The surface of signal peptidase I posed a familiar chemical problem. Aromatic and aliphatic side chains, many on loops, lay among lysines and polar groups, so a binder had to bury the greasy parts without stranding charges or hydrogen-bonding groups away from water.

The target, from Prochlorococcus marinus: MSASIKSFFKEWGLLILLTFFVSSCRSFFAEPRYIPSGSMLPELQIKDRLIIEKISLRKSLPKRGDIVVFNSPYSFNEKLISKRSKPLPKKRDCFFMTFPPMSFIPGLRDQACDAYIKRVVALPGEIVSVNNKGEVIINNKLIHEPYVSYKCSLTLFNKCGEFEKIKVPEDHFLVLGDNRSNSWDGRYWPGSKFLHKNEIIGKAYLRFWPLSKIGFFNK

The starting design, a 92-residue helical minibinder: NELERRKRQALQDIRDALSSASSEDTVQDLENEILFIIDDNGLGYFEISVREVLEVVREVRAARASSGSSESEGALAELEELQRELEELEQQ

Here is the predicted structure of the unmutated complex.
Amino acid sequence: MSASIKSFFKEWGLLILLTFFVSSCRSFFAEPRYIPSGSMLPELQIKDRLIIEKISLRKSLPKRGDIVVFNSPYSFNEKLISKRSKPLPKKRDCFFMTFPPMSFIPGLRDQACDAYIKRVVALPGEIVSVNNKGEVIINNKLIHEPYVSYKCSLTLFNKCGEFEKIKVPEDHFLVLGDNRSNSWDGRYWPGSKFLHKNEIIGKAYLRFWPLSKIGFFNK
Amino acid sequence: NELERRKRQALQDIRDALSSASSEDTVQDLENEILFIIDDNGLGYFEISVREVLEVVREVRAARASSGSSESEGALAELEELQRELEELEQQ
Repeated sequence: MSASIKSFFKEWGLLILLTFFVSSCRSFFAEPRYIPSGSMLPELQIKDRLIIEKISLRKSLPKRGDIVVFNSPYSFNEKLISKRSKPLPKKRDCFFMTFPPMSFIPGLRDQACDAYIKRVVALPGEIVSVNNKGEVIINNKLIHEPYVSYKCSLTLFNKCGEFEKIKVPEDHFLVLGDNRSNSWDGRYWPGSKFLHKNEIIGKAYLRFWPLSKIGFFNK
Repeated sequence: NELERRKRQALQDIRDALSSASSEDTVQDLENEILFIIDDNGLGYFEISVREVLEVVREVRAARASSGSSESEGALAELEELQRELEELEQQ
């Protein structure tokens, strides 16, 4: 191997190693996310940038009120999978897309790692319903949801995704968007309305952009 | 403009989804898929009208009825009920 080739590997080897280390940390500990939609208004504004932490979910389940990032329902909901015209990438493919060579290609990583962000409103074992104003009732008690600015005004089909009492299965959660009038969430999922814990990627931890709104979500 | 472009795409996606609906789809399944398509195209549920969706439902129902194949007939009852529900909502 020529001296020129050895010099190239010496110069680039550290960069490659650092890039691999950073990508691995992102995969296991925390990752940045960009907010493209208004389903979590007003708490999460469009174009907010967040750090999603993955560490706490290794030891405990998310708590009511946690904002979670999870795999698209088109990757795990049986009725939605059967109707989808395009296959979603496998989780293994998404993992490879977080590595530096792939992560520098705009659009490729986002396509492979499609994910949703919503708030946990019901926990395993709870009996939950949603009324015609989009308000959540748990164990016959209307819960206090200060993060919801407007109760659901009627949607296109004159419905707010209301449903009657259902017990949340073990290791499952009900997740809703804060913008109740404009959020496709567990209220509308066919078959099962609930999100299994294994589909949760991480919890919102820190908003780091815009700079005027830097702050932690959990206190 | 950008809103009209997204609306036109959403209506086309709705047309495609309803054209491929099967007899296993309930009316609620079709409604939920329409809501998903609207959200996926970046629209608010109030940025697309009942009339616009109703026109698509009527178009698809007519096309499937005229086709005469058993696959085309598989969701006609559900599409008719969806049409009736949207017609009631339009009158409100």

All structures and binding effects here were computed, not measured.

In the starting model, the binder's second helix lay against target Phe157, Tyr188, Trp184 and Tyr74, supported by the following loop and the third and fourth helices.

## Round 1: E31F

Taken on its own, E31F was predicted to disfavor binding. Binder Glu31 had rested against target Phe157 while forming a salt bridge with Lys159. Phenylalanine could not supply that charge, and the variant could not be placed reliably on the target.

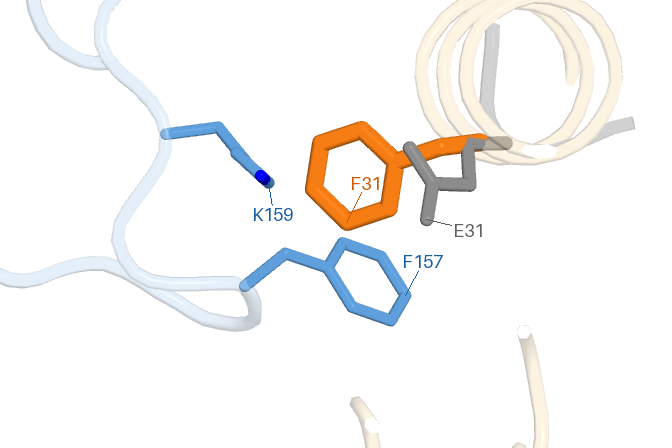
E31F near target Phe157 and Lys159, with the old side chain gray, the new one orange and target residues blue. In every panel, a dashed line is a polar contact in that particular model; the text goes by what most predictions agree on, which may be fewer bonds.

## Round 2: I34F

I34F registered as a possible no-op for predicted affinity. Both isoleucine and phenylalanine touched target Phe157, so an aromatic ring apparently added little to an existing hydrophobic contact. Ile34 stayed.

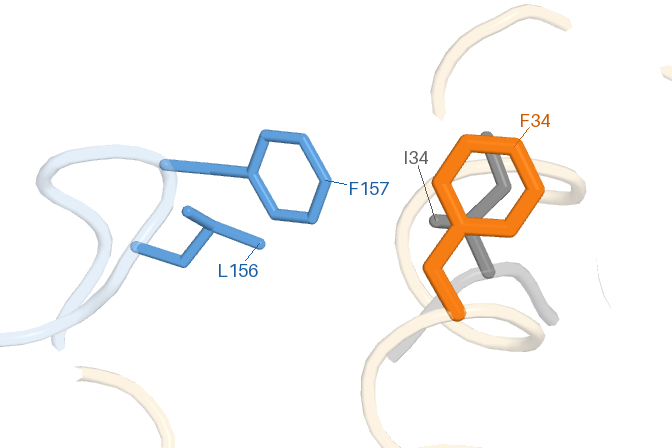
I34F near target Leu156 and Phe157.

## Round 3: Y45W

The model said Y45W strengthened the interface. Binder Tyr45, in the loop, had contacted target Thr155, Ser181 and Asn182. Tryptophan gave up Thr155 but reached Ser183, Trp184 and Tyr188, keeping the other contacts and the backbone hydrogen bond to Asn182. Its broader ring probably buried more aromatic surface. This became the working design.

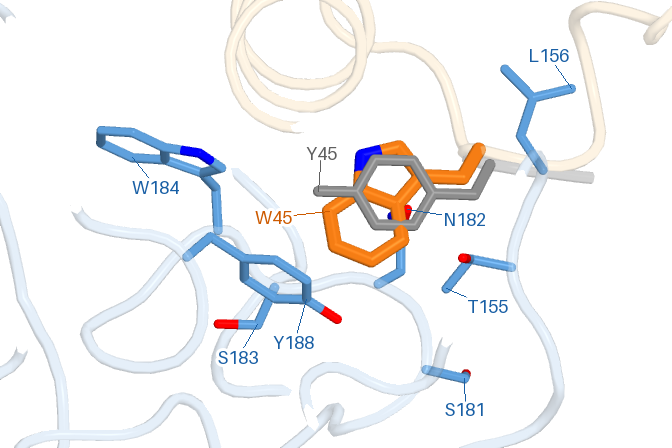
Y45W with target Thr155, Leu156, Ser181 through Trp184, and Tyr188.

## Round 4: D25S

For the D25S variant, predicted binding deteriorated. Binder Asp25, on a loop, had paired with target Lys83 in the starting model. Serine, short and neutral, found no lasting partner, suggesting that the charge had been useful.

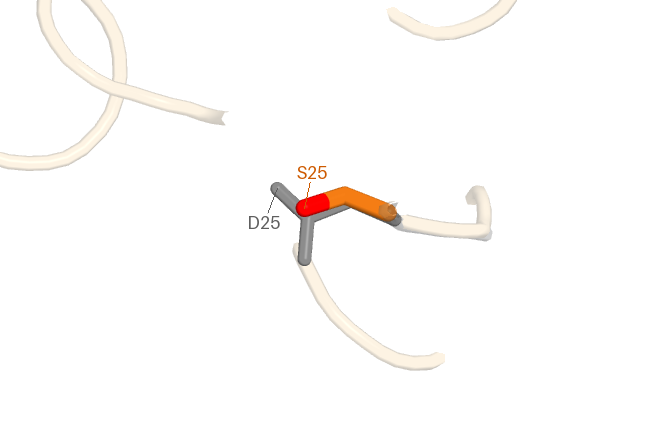
D25S, with the old binder superimposed on the new pose and no target residue near enough to draw.

## Round 5: L35I

With L35I installed, the binder was predicted to be far inferior. Leu35, on the second helix, had nestled against target Phe157 and Tyr188; the variant had no dependable pose. Isoleucine is equally large but branches nearer the backbone, so shape probably mattered.

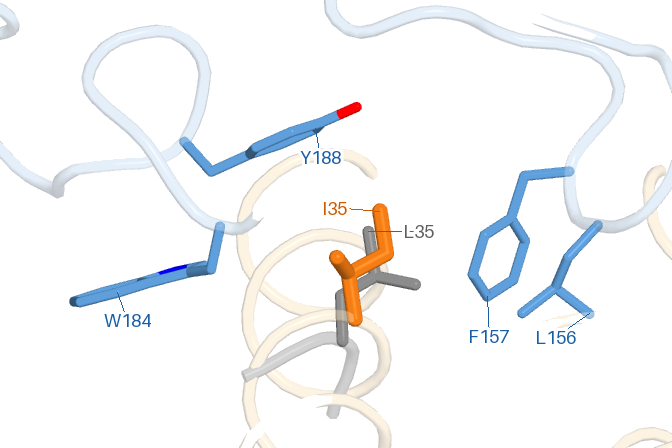
L35I among target Leu156, Phe157, Trp184 and Tyr188.

## Round 6: F36V

With F36V in place, the binder appeared in the model to underperform the working design. Binder Phe36 had spanned target Tyr74 and Trp184. Valine kept only Trp184, presumably being too short to reach both.

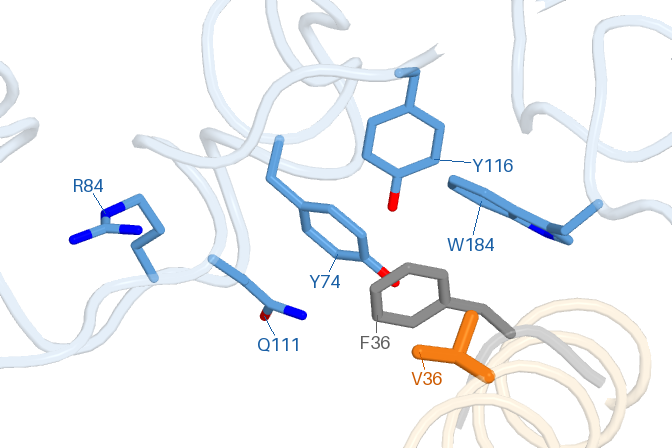
F36V near target Tyr74, Arg84, Gln111, Tyr116 and Trp184.

## Round 7: L35W

By itself, L35W was predicted to disfavor binding strongly. Leucine's fit against target Phe157 and Tyr188 gave way to an uncertain pose. The rigid indole may have been too bulky for that space.

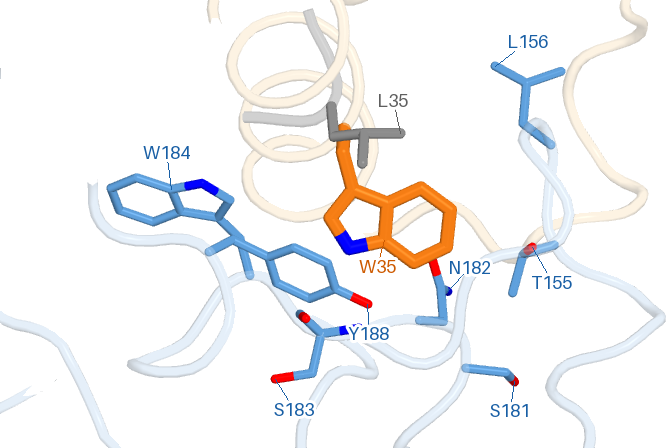
L35W with target Thr155, Leu156, Ser181 through Trp184, and Tyr188.

## Round 8: F36L

F36L was flagged as a possible gain in computed affinity. Leucine held both target Tyr74 and Trp184, as phenylalanine had, and binder Asp40 gained a hydrogen bond to Tyr74. Leucine plausibly offered the reach valine lacked while letting the neighboring groups settle closer than phenylalanine allowed. It joined Trp45 in the working design.

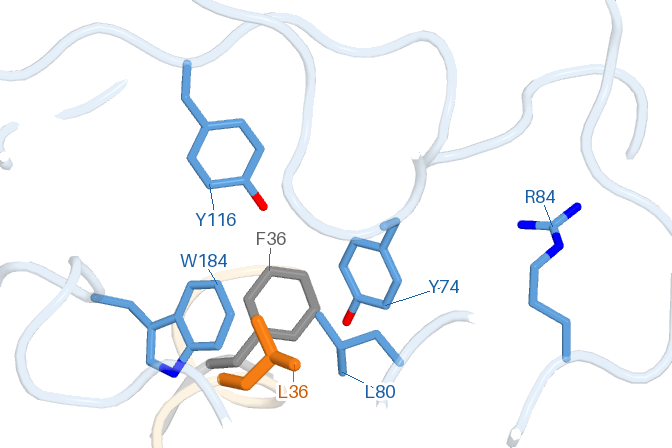
F36L near target Tyr74, Leu80, Arg84, Tyr116 and Trp184.

## Round 9: E31W

According to the model, E31W greatly weakened the interface. Glutamate had served both target Phe157 and Lys159, and with tryptophan no trustworthy pose emerged. As in round 1, a ring had displaced the acid, so losing the salt bridge was a likely common cause.

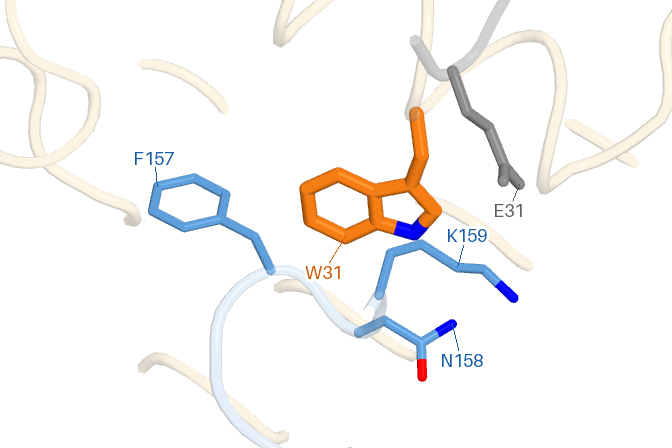
E31W near target Phe157, Asn158 and Lys159.

## Round 10: L86E

For L86E, computed binding deteriorated sharply. Binder Leu86, on the fourth helix, had covered target Phe157, whereas glutamate only grazed Thr155. Binder Gln83 now met Phe157, but binder Leu89 lost that ring and binder Glu85 lost its salt bridge to Lys159. A charge at this hydrophobic contact seemed to have shifted the helix.

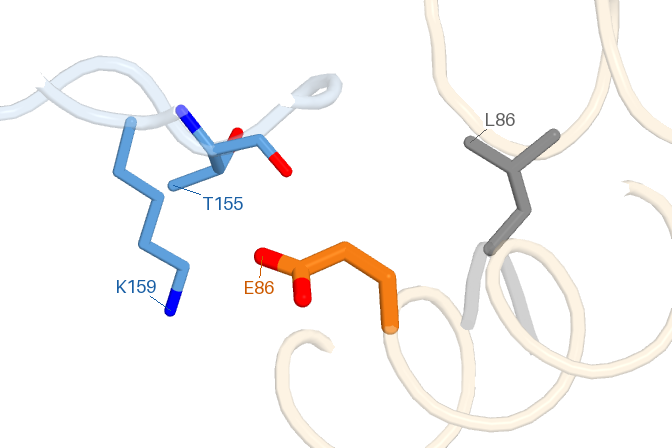
L86E near target Thr155 and Lys159, with the old binder superimposed on the new pose.

## Round 11: L35V

Carrying L35V, the binder was expected to be much poorer. Valine shares isoleucine's early branching and is shorter still, so it probably could not reproduce leucine's contacts with target Phe157 and Tyr188. The pose was again unresolved.

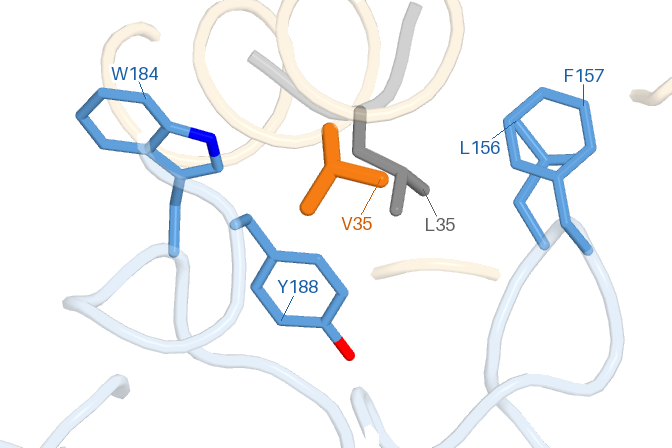
L35V among target Leu156, Phe157, Trp184 and Tyr188.

## Round 12: N32Q

With N32Q, the binder fell far behind the working design in the prediction. Binder Asn32 had lain against target Tyr188 and hydrogen-bonded to its backbone. Glutamine carries the same amide one carbon farther out, perhaps too far for that bond, and the model found no convincing placement.

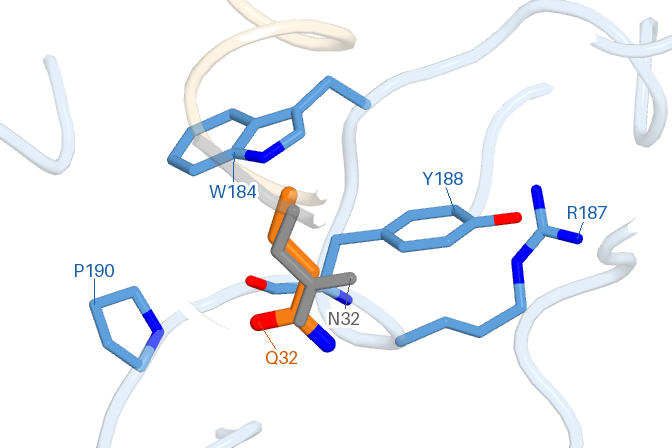
N32Q near target Trp184, Arg187, Tyr188 and Pro190.

## Round 13: N32K

Taken alone, N32K was predicted to disfavor binding heavily. Lysine still touched target Tyr188 but lost the backbone hydrogen bond and brought its positive charge near target Lys193. A contact regained between binder Val53 and target Leu156 did not compensate. Both substitutions here suggested a need for asparagine's short, precisely placed amide.

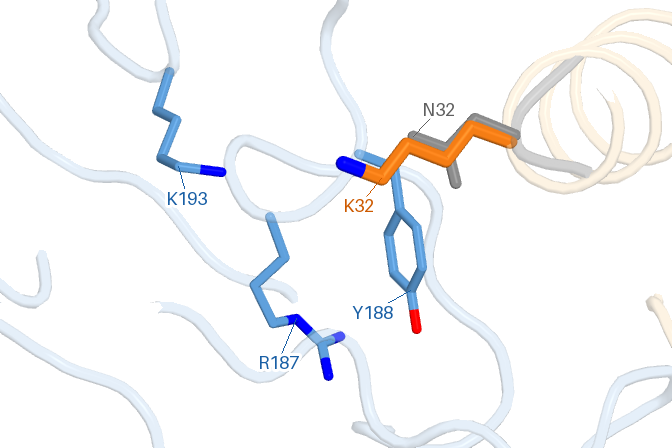
N32K near target Arg187, Tyr188 and Lys193.

## Round 14: Q28Y

Q28Y raised a flag for a large loss of predicted affinity. Binder Gln28, on the second helix, had only brushed target Lys159, and tyrosine brushed Lys159 and Arg187. Such faint contacts did not explain the drop.

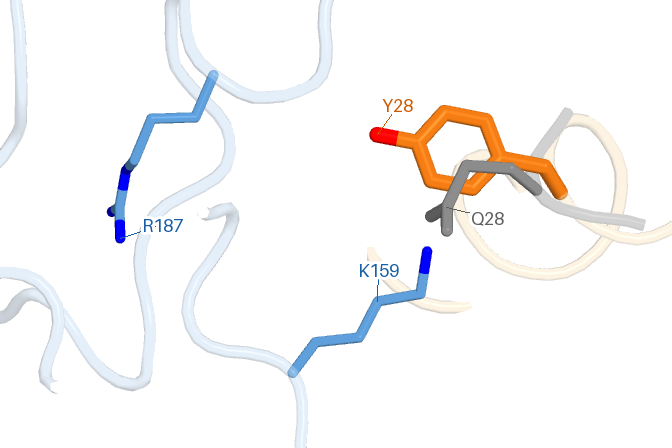
Q28Y near target Lys159 and Arg187.

## Round 15: L35A

The model indicated that L35A severely weakened the interface, and it gave no reliable pose. A methyl group would leave much of leucine's space against target Phe157 and Tyr188 empty. With smaller, larger and differently branched residues all faring badly, the site appeared to select leucine's particular shape.

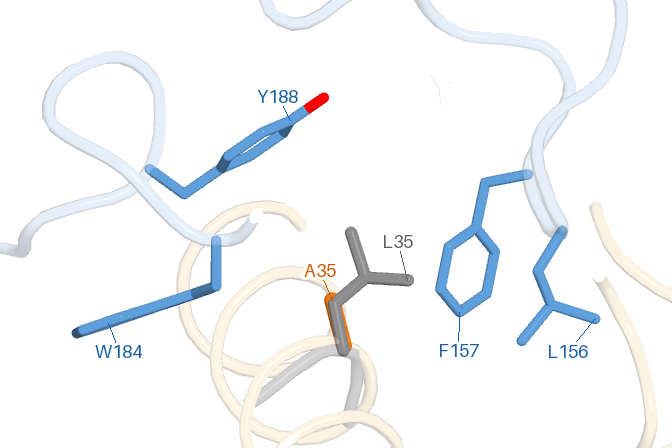
L35A among target Leu156, Phe157, Trp184 and Tyr188, with the variant superimposed on the earlier design's pose.

## Round 16: D40G

For the D40G variant, modelled binding declined steeply. Binder Asp40 had hydrogen-bonded to target Tyr74 and Gln111, while glycine kept no persistent contact. Besides removing those bonds, glycine's flexibility may have loosened the end of the second helix.

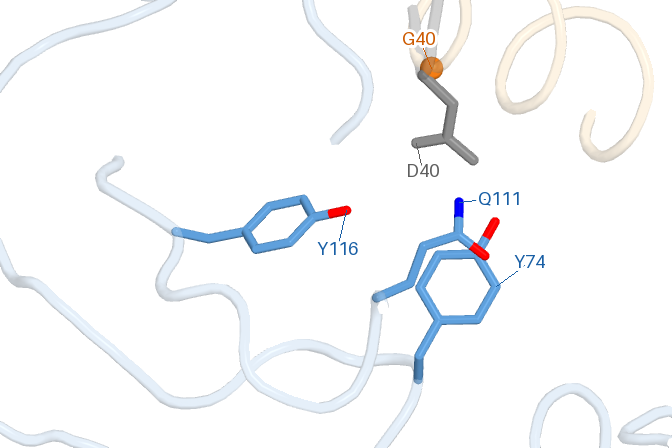
D40G near target Tyr74, Gln111 and Tyr116.

## Round 17: G44F

With G44F installed, the binder was predicted to be superior. Binder Gly44, in the loop, had scarcely reached target Asn182. Phenylalanine lay against Gly38, Leu41, Ile46 and Asn182 of the target, probably burying an unused hydrophobic patch. Binder Asn32 also gained a backbone hydrogen bond to Trp184. The substitution was kept.

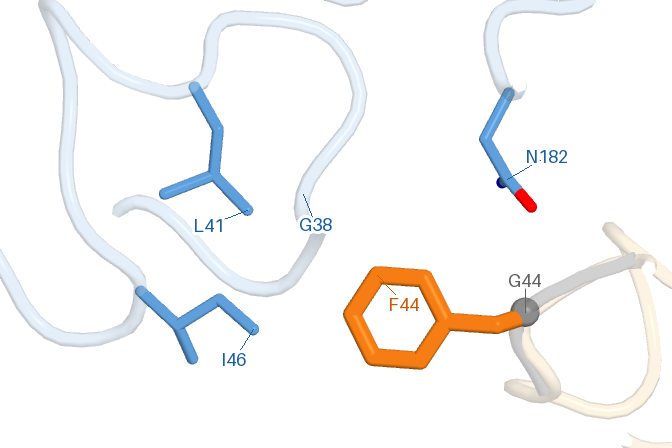
G44F against target Gly38, Leu41, Ile46 and Asn182.

## What the target wanted

The best design carried F36L/G44F/Y45W, had a confidently modelled interface and was predicted to bind far better than the start.

Its sequence: NELERRKRQALQDIRDALSSASSEDTVQDLENEILLIIDDNGLFWFEISVREVLEVVREVRAARASSGSSESEGALAELEELQRELEELEQQ

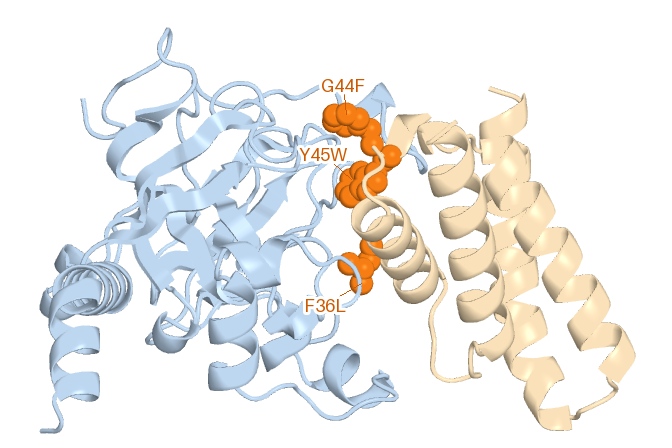
The final complex, with the target pale blue, the binder pale orange and side chains differing from the start as orange spheres.

The predictions favored a closely fitted hydrophobic center. Binder position 35 wanted leucine against target Leu156, Phe157 and Tyr188, with binder Ile34, Leu86 and Leu89 also surrounding Phe157; phenylalanine was tolerated at 34. At 36, leucine best bridged target Tyr74 and Trp184. Large rings paid off in the binder's loop, with Phe44 against target Leu41 and Ile46, and Trp45 along target Ser181 through Trp184 and Tyr188.

Around that center, the models favored specific polar partners on the binder: Glu31 for target Lys159, Asn32 for the Tyr188 backbone, and Asp40 for Tyr74 and Gln111. In the final model, binder Gln28 and Glu85 also engaged Lys159. Asp25 seemed worth retaining, although binder Glu33 had become the partner of target Lys83.

The predictions argued against aromatics at binder positions 28 and 31, longer side chains at 32, any tested departure from leucine at 35, valine at 36, glycine at 40 and an acid at 86.